# Nanobody changes at a helix-and-loop site on a CoA-binding protein

An arginine, set in a helix among aromatic and aliphatic side chains, stood out at this site on a CoA-binding protein from the Bacteroidota/Chlorobiota group.

Target sequence: MDLKSIFEKNKNIAVVGFSDKSYRDSFNIARYLKSKGFNVFGVNPRLKGMNIEGIQCYEKLEDIPEDIHIVNVFRNPECLVDLVNEVSKLKKKPNVIWTQLEVINPEAKKIAEERDFIYIENKCIFVEHRNISLN

Starting nanobody (VHH) sequence: QVQLVESGGGLVQPRGSLRLSCAASGFTIGFYTVSWYRQAPGKEREMVSTINNFDDSINYSDSVKGRFTISRDNAKNTVYLHMNSLKPEDTAVYYCNARLFRRNPWGQGTQVTVSS

Predicted starting complex, target first:
């Protein structure tokens, strides 16, 4: 499935590692996605219950009361295996696990692909979305 | 390899104009927040102008506002700094910086000298 189709079919995005600090990419990328018509949810235990610039924040993925289509990950690579296991246990599994630049874990990629997730690794979702929009 | 190359510096008379270029190779500059900085001898490096990659917003330092203009040409993979009404206090080495997540390349700098 190409990236254009992924964006057209998958509108509910959970940003794992979302930050309330305006100098952080996870903050700015979440705002960008919201401005482009996606439904964006923040996942960060420290922000549980807060609403940051219209982005509702939750402690865990399972706490989000909507079906999630894309899990966009801004966390340390060593957390990715546990994250893939967590995503696998969601009542409704997302289609896509998408890791940010330099968030690379070969074991997590193998596990996610074995479980039929679309696994996009080491790509900035802002860059990929903007590139499609510009072309 | 990722690289930024500044050019367009030189010697200019007061109230003169220059255009600096920041050309990117090995990456697409339009996806990065691009800033111009300058550093005069014995002084700290200071921000001059920024074009933000997320919303295309532009900021200028107070010292250059109204005189300098930042612009981007995606087809040439280049960011410009148009400098007008130059003053001796604008004399400095001008650096280009691009930022996206942990990627933060700097150029080598280009000298601008405004003589009296």
């Amino acid at each position: 499935m190409d990236l254009k189709s992924i964006f057209e079919k998958n509108k509910n995005i959970a940003v794992v590692g979302f930050s309330d600090k305006s100098y952080r990419d996870s903050f700015n990328i979440a705002r960008y996605l919201k401005s482009k018509g996606f439904n964006v949810f923040g996942v960060n235990p420290r922000l549980k219950g807060m609403n940051i610039e219209g982005i509702q924040c939750y402690e865990k993925l399972e706490d989000i009361p909507e079906d999630i289509h894309i899990v966009n990950v801004f966390r340390n690579p060593e957390c990715l295996v546990d994250l893939v296991n967590e995503v696998s246990k969601l009542k409704k599994k997302p289609n896509v696990i998408w890791t940010q630049l330099e968030v690379i874990n070969p074991e997590a990629k193998k596990i996610a692909e074995e479980r039929d997730f679309i696994y996009i690794e080491n790509k900035c979702i802002f860059v990929e979305h903007r590139n499609i929009s510009l072309n | 390899q990722v690289q930024l190359v500044e050019s367009g510096g030189g010697l200019v008379q007061p109230r003169g104009s220059l255009r600096l270029s920041c050309a990117a190779s090995g990456f697409t500059i339009g996806f990065y927040t691009v800033s111009w900085y300058r550093q005069a001898p014995g002084k700290e490096r200071e921000m001059v102008s920024t074009i933000n990659n997320f919303d295309d917003s532009i900021n200028y330092s107070d010292s250059v506002k109204g005189r300098f203009t930042i612009s981007r040409d995606n087809a040439k993979n280049t960011v410009y700094l148009h400098m007008n009404s130059l003053k001796p206090e604008d004399t400095a080495v001008y650096y280009c910086n691009a930022r996206l997540f942990r990627r933060n390349p700097w150029g080598q700098g280009t000298q601008v000298t405004v003589s009296s």

That arginine was target R130, with both chains numbered sequentially rather than by an antibody scheme. Each step altered the parent sequence, meaning the best design up to that point, and was compared with it. All structures and outcomes were computed, and none was measured in a laboratory.

## 1. G30->Q, F54->L and F101->Y

One residue changed in each binder loop: G30 in CDR1, F54 in CDR2 and F101 in CDR3. None had assignable contacts, since the starting design could not be placed reliably. The modelled interaction got weaker, and the variant was dropped. Its placement was also uncertain, leaving no structural explanation.

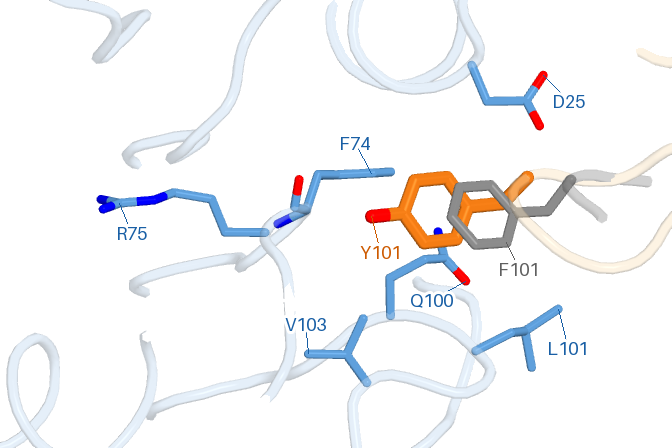
Binder F101->Y is shown with target D25, F74 and L101, with the old side chain gray, the new one orange and target residues blue. In every panel, a dashed line is a polar contact in that particular model; the description keeps to bonds found in a majority of the models.

## 2. G30->W and F101->R

Binder G30 and F101, still without known partners, became a bulky aromatic and a cation. This pair weakened the modelled interaction and was discarded. Again, no dependable binding geometry emerged.

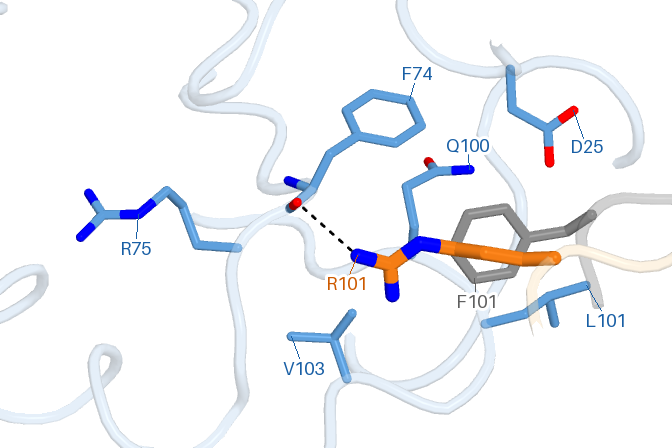
Binder F101->R is shown with target D25, F74, Q100 and L101.

## 3. F31->L, N53->L and F54->Y

Binder F31 in CDR1 and N53 and F54 in CDR2 likewise had no established contacts. With these changes the modelled interaction was weaker, so the starting sequence remained the parent. The complex was too uncertain to suggest why.

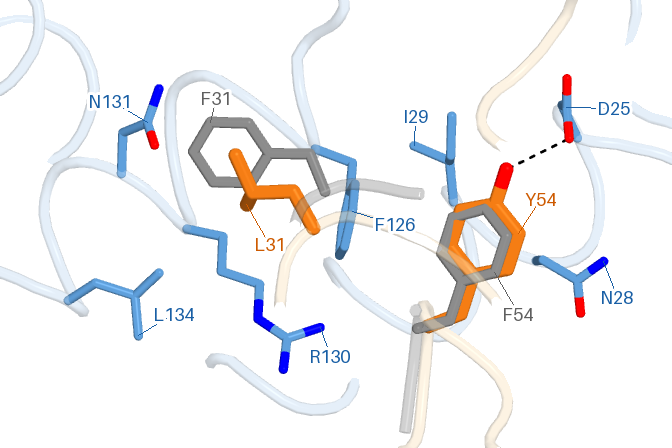
Binder F54->Y and F31->L are shown with target N28, I29, F126 and N131.

## 4. G30->I and F101->M

Binder G30 and F101, their contacts still undefined, received aliphatic side chains. The modelled interaction became much stronger, and this variant became the parent sequence.

A well-defined complex appeared. I30 lay against target R130 and L134, with a backbone hydrogen bond to R130. M101 rested on target D25, F74, Q100 and L101, with a backbone hydrogen bond to D25. Flexible methionine may have fitted better than an aromatic ring or a charge, but neither change was tested alone.

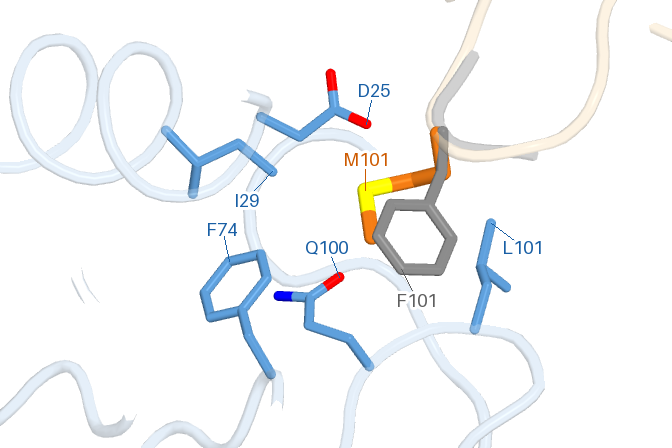
Binder F101->M is shown with target D25, F74, Q100 and L101.

## 5. I30->V and F31->L

Both CDR1 side chains were made smaller. Binder I30 had touched target R130 and L134, and F31 had covered target V127, R130 and N131. A weaker modelled interaction resulted, and the parent was kept.

V30 retained only target L134, losing the hydrogen bond, while L31 no longer reached target N131. CDR3 contacts shifted too. The smaller pair probably covered the helix less fully.

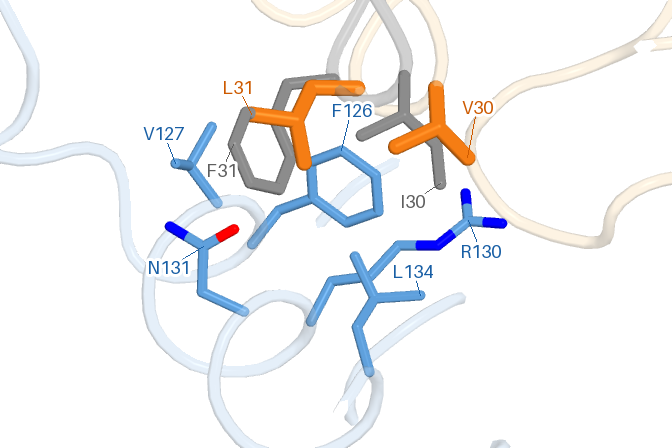
Binder F31->L and I30->V are shown with target V127, R130, N131 and L134.

## 6. N53->L, D56->Q and R102->T

Binder N53 had leaned on target F126 and hydrogen-bonded to R130 through its backbone. In CDR2, D56 had formed a salt bridge with target R130, and in CDR3, R102 had grazed target E102. The modelled interaction weakened, and the changes were dropped.

L53 preserved the old contacts and T102 gained a hydrogen bond to target E102. However, neutral Q56 scarcely met target R130, and binder I30 lost its packing. The missing salt bridge was a plausible cause.

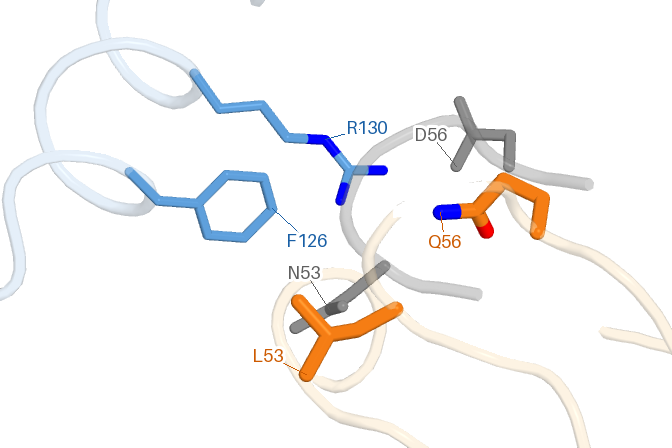
Binder N53->L and D56->Q are shown with target F126 and R130.

## 7. N53->L, F54->I and L100->V

Binder N53 had met target F126 and R130, F54 had lain across target N28, I29 and F126, and L100 in CDR3 had touched target L101 and V127. The modelled interaction was far weaker, so the parent stayed.

The variant could not be placed reliably. Shrinking two hydrophobic side chains may have left gaps, though individual effects were unresolved.

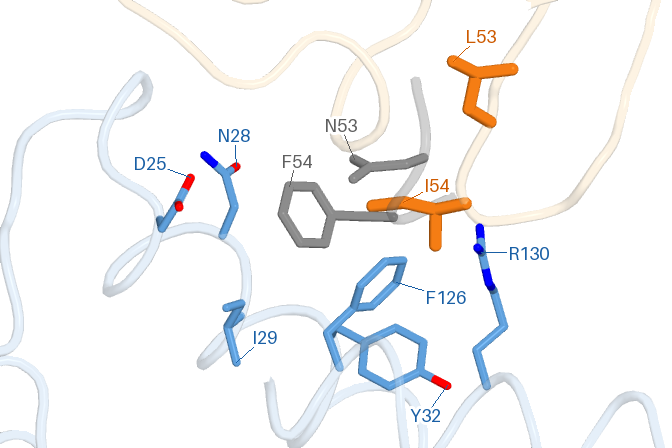
Binder F54->I and N53->L are shown with target N28, I29, F126 and R130.

## 8. F31->Y, N53->R and F54->I

Binder F31 had covered target V127, R130 and N131, while N53 and F54 had both rested on target F126. Together, the changes greatly weakened the modelled interaction and were rejected.

No dependable complex remained. A new positive charge near target R130 or the missing ring at binder position 54 could have been responsible.

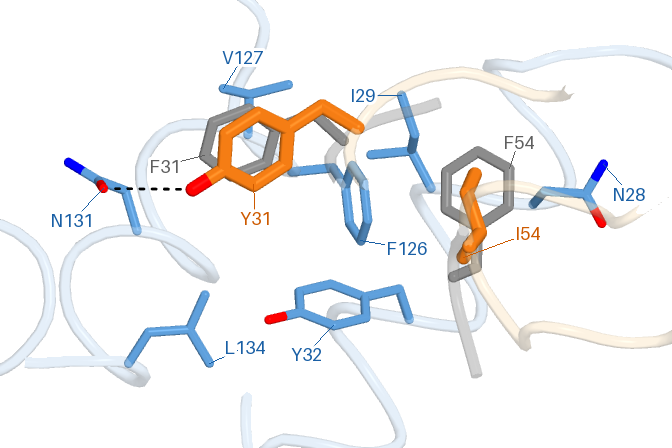
Binder F31->Y and F54->I are shown with target I29, F126, V127 and N131.

## 9. N53->P

Binder N53, which had touched target F126 and R130, was changed alone. The modelled interaction got stronger, and P53 entered the parent sequence.

Proline kept both the packing and the backbone hydrogen bond. Binder F31 now also reached target F126, although I30 lost target L134. Because the contacts at position 53 were unchanged, the gain may have come from proline holding CDR2 in a suitable shape.

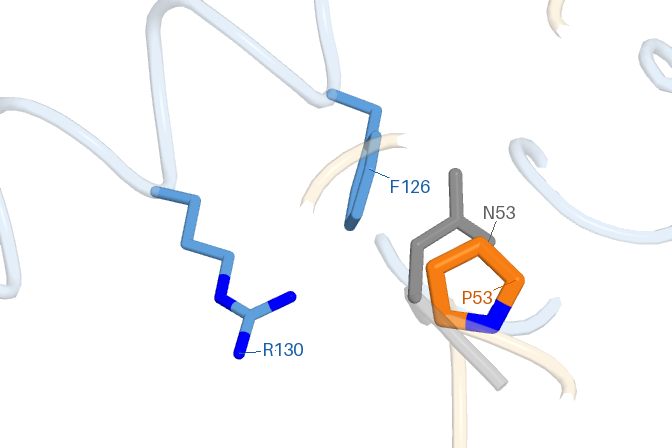
Binder N53->P is shown with target F126 and R130.

## 10. F31->I and P53->G

Binder F31 had spanned target F126, V127, R130 and N131, and P53 had met F126 and R130. The modelled interaction became much weaker, and neither change was kept.

The placement turned uncertain. Losing an aromatic surface while making CDR2 more flexible probably undermined the fit against this helix.

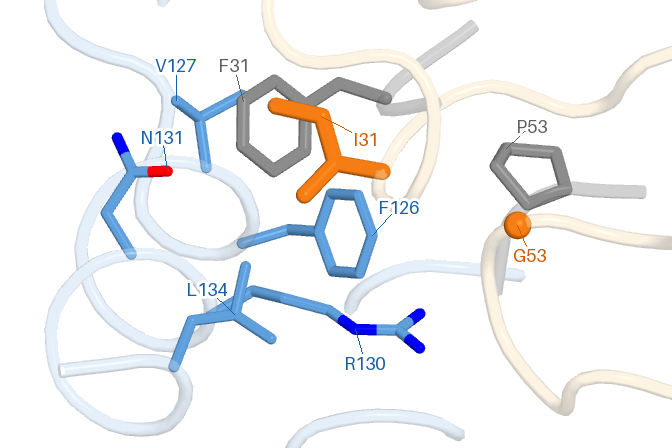
Binder F31->I and P53->G are shown with target F126, V127, R130 and N131.

## 11. F31->Y, R102->K and R103->F

Binder F31 had covered target F126, V127, R130 and N131. In CDR3, R102 had rested on target E102 and R103 on target L101. This combination strengthened the modelled interaction, and all three changes were carried forward.

Y31 kept the ring's contacts and added a hydrogen bond to target N131. K102 gained a backbone hydrogen bond to target E102, which F103 only brushed, and binder M101 lost target F74. The new hydrogen bonds may have helped, but no change was isolated. Y31's presence here suggested that the CDR2 changes had caused the loss in step 8.

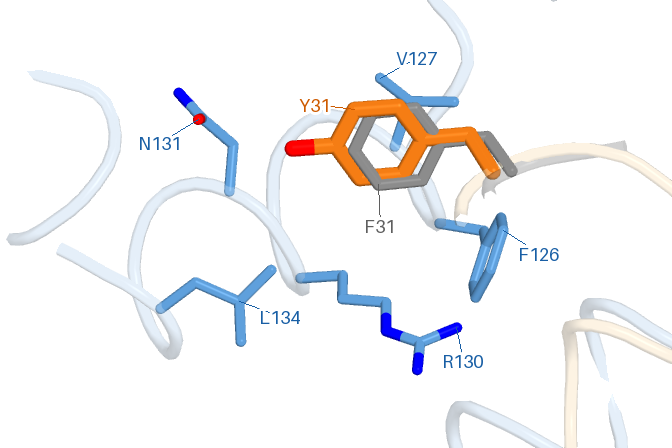
Binder F31->Y is shown with target F126, V127, R130 and N131.

## 12. F54->W

Binder F54, lying across target N28, I29 and F126, received a larger ring system. The modelled interaction was essentially unchanged, and phenylalanine stayed.

W54 touched the same residues. This patch apparently had room for tryptophan but offered it no additional partner.

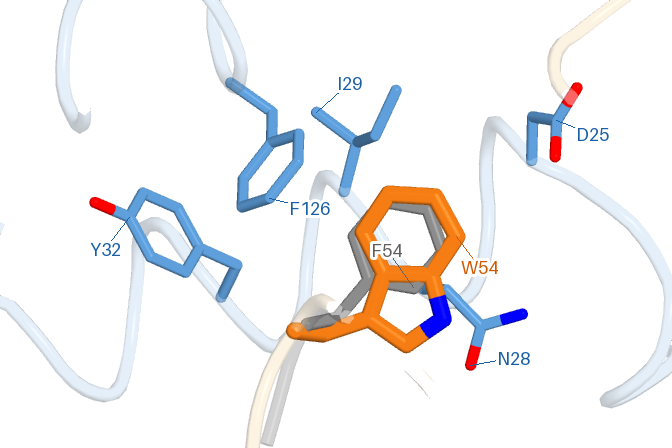
Binder F54->W is shown with target N28, I29 and F126.

## 13. D56->T and F103->Y

Binder D56 had paired with the charge of target R130, whereas F103 had only skimmed target E102. A far weaker modelled interaction followed, leaving the parent in place.

The variant had no reliable placement. As in step 6, the salt bridge was removed, making D56->T the likelier cause, although it was not tested alone.

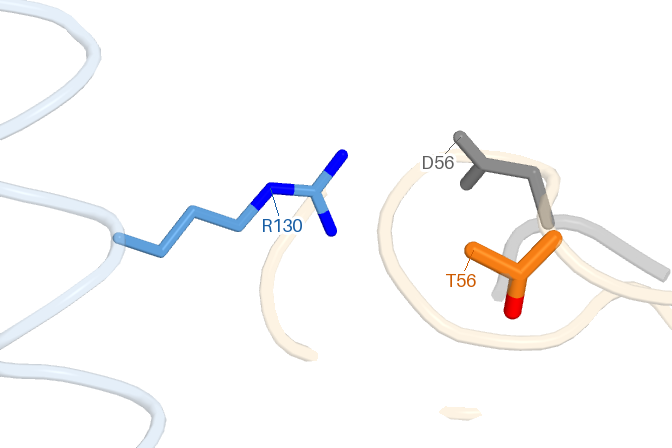
Binder D56->T is shown with target R130, with the variant laid onto the parent's pose.

## 14. D55->S and L100->E

Binder D55 in CDR2 had made marginal contact with target R31, and L100 had nestled against target L101 and C124. The modelled interaction weakened greatly, and the pair was discarded.

The complex was no longer well defined. Pressing a carboxylate against nonpolar residues was probably costly, though losing the charge near target R31 may have contributed.

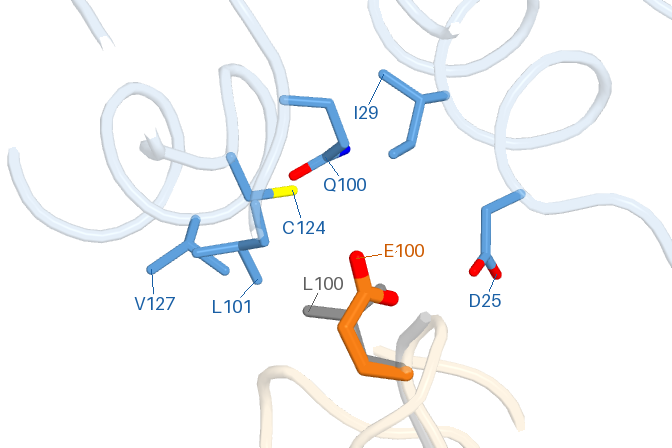
Binder L100->E is shown with target L101, C124 and V127, with the variant laid onto the parent's pose.

## 15. P53->F and F54->Y

Binder P53 had met target F126 and R130, and F54 had covered target N28, I29 and F126. These changes made the modelled interaction weaker and were not retained.

F53 kept proline's contacts and added target D25 and I29, but Y54 held only target N28. The new ring may have crowded its neighbour off the hydrophobic patch, and proline's rigidity was also lost.

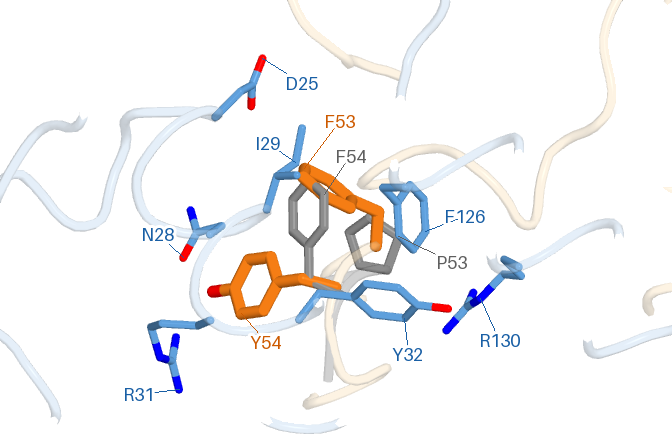
Binder P53->F and F54->Y are shown with target D25, N28, I29 and F126.

## 16. L100->I

Binder L100, seated against target L101 and C124, was replaced by its isomer. The modelled interaction was much weaker, so leucine remained.

I100 made only glancing contacts with target D25, L101, C124, F126 and V127, and binder Y31 shifted from target F126 toward L134. Branching next to the backbone probably prevented a close fit, which could also have applied to valine in step 7.

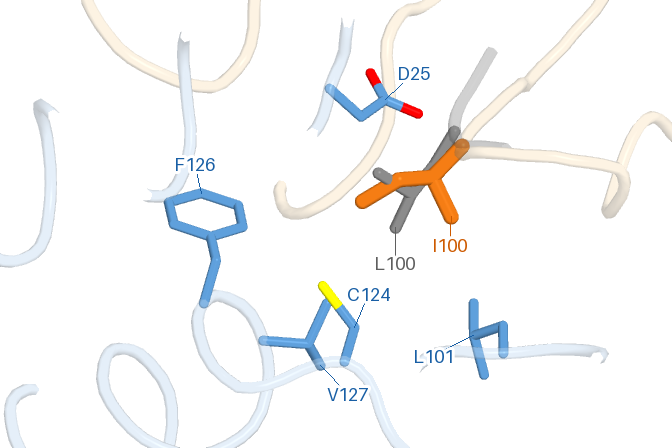
Binder L100->I is shown with target L101, C124, F126 and V127.

## 17. F54->I, R99->S and F103->T

Binder F54 had covered target N28, I29 and F126, and F103 had grazed target E102. R99 in CDR3 had formed a salt bridge with target D25 and a hydrogen bond to the Y23 backbone. The modelled interaction got far weaker, and the parent was retained.

S99 had no persistent contact, I54 traded target I29 for Y32, and T103 remained peripheral. Binder Y31 lost target N131. A new salt bridge from binder D55 to target R31 evidently did not compensate. Losing R99's bonds and the F54 ring probably mattered most.

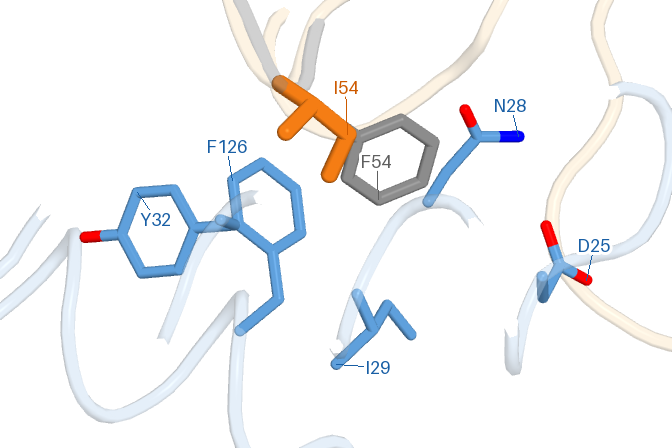
Binder F54->I is shown with target N28, I29, Y32 and F126.

## What the predictions favored

The best design came from step 11 and carried G30->I, F31->Y, N53->P, F101->M, R102->K and R103->F. Its interface was confidently modelled, and its predicted interaction was far stronger than the starting design's.

Final sequence: QVQLVESGGGLVQPRGSLRLSCAASGFTIIYYTVSWYRQAPGKEREMVSTINPFDDSINYSDSVKGRFTISRDNAKNTVYLHMNSLKPEDTAVYYCNARLMKFNPWGQGTQVTVSS

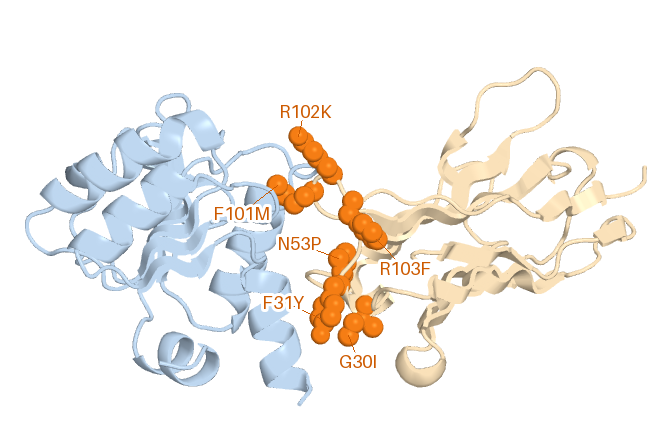
The final complex is shown with the target pale blue, the binder pale orange and side chains differing from the start as orange spheres.

Around target R130, the predictions favored an acidic side chain at binder position 56 and backbone hydrogen bonds from I30 and P53, although framework R72 left a like charge nearby. They favored tyrosine at binder position 31, reaching from target F126 to N131, and phenylalanine or tryptophan at 54, over target I29 and F126. In CDR3, the preferred arrangement placed R99 and M101 against target D25, L100 against target L101 and C124, and K102 against target E102.

The predictions argued against neutralizing binder D56, shortening R99, replacing the rings at 31 or 54 with aliphatic side chains, and putting charged or beta-branched residues at 100. Only the gain from P53, the tolerance of W54 and the cost of I100 came from single changes; the other preferences were inferred from combinations.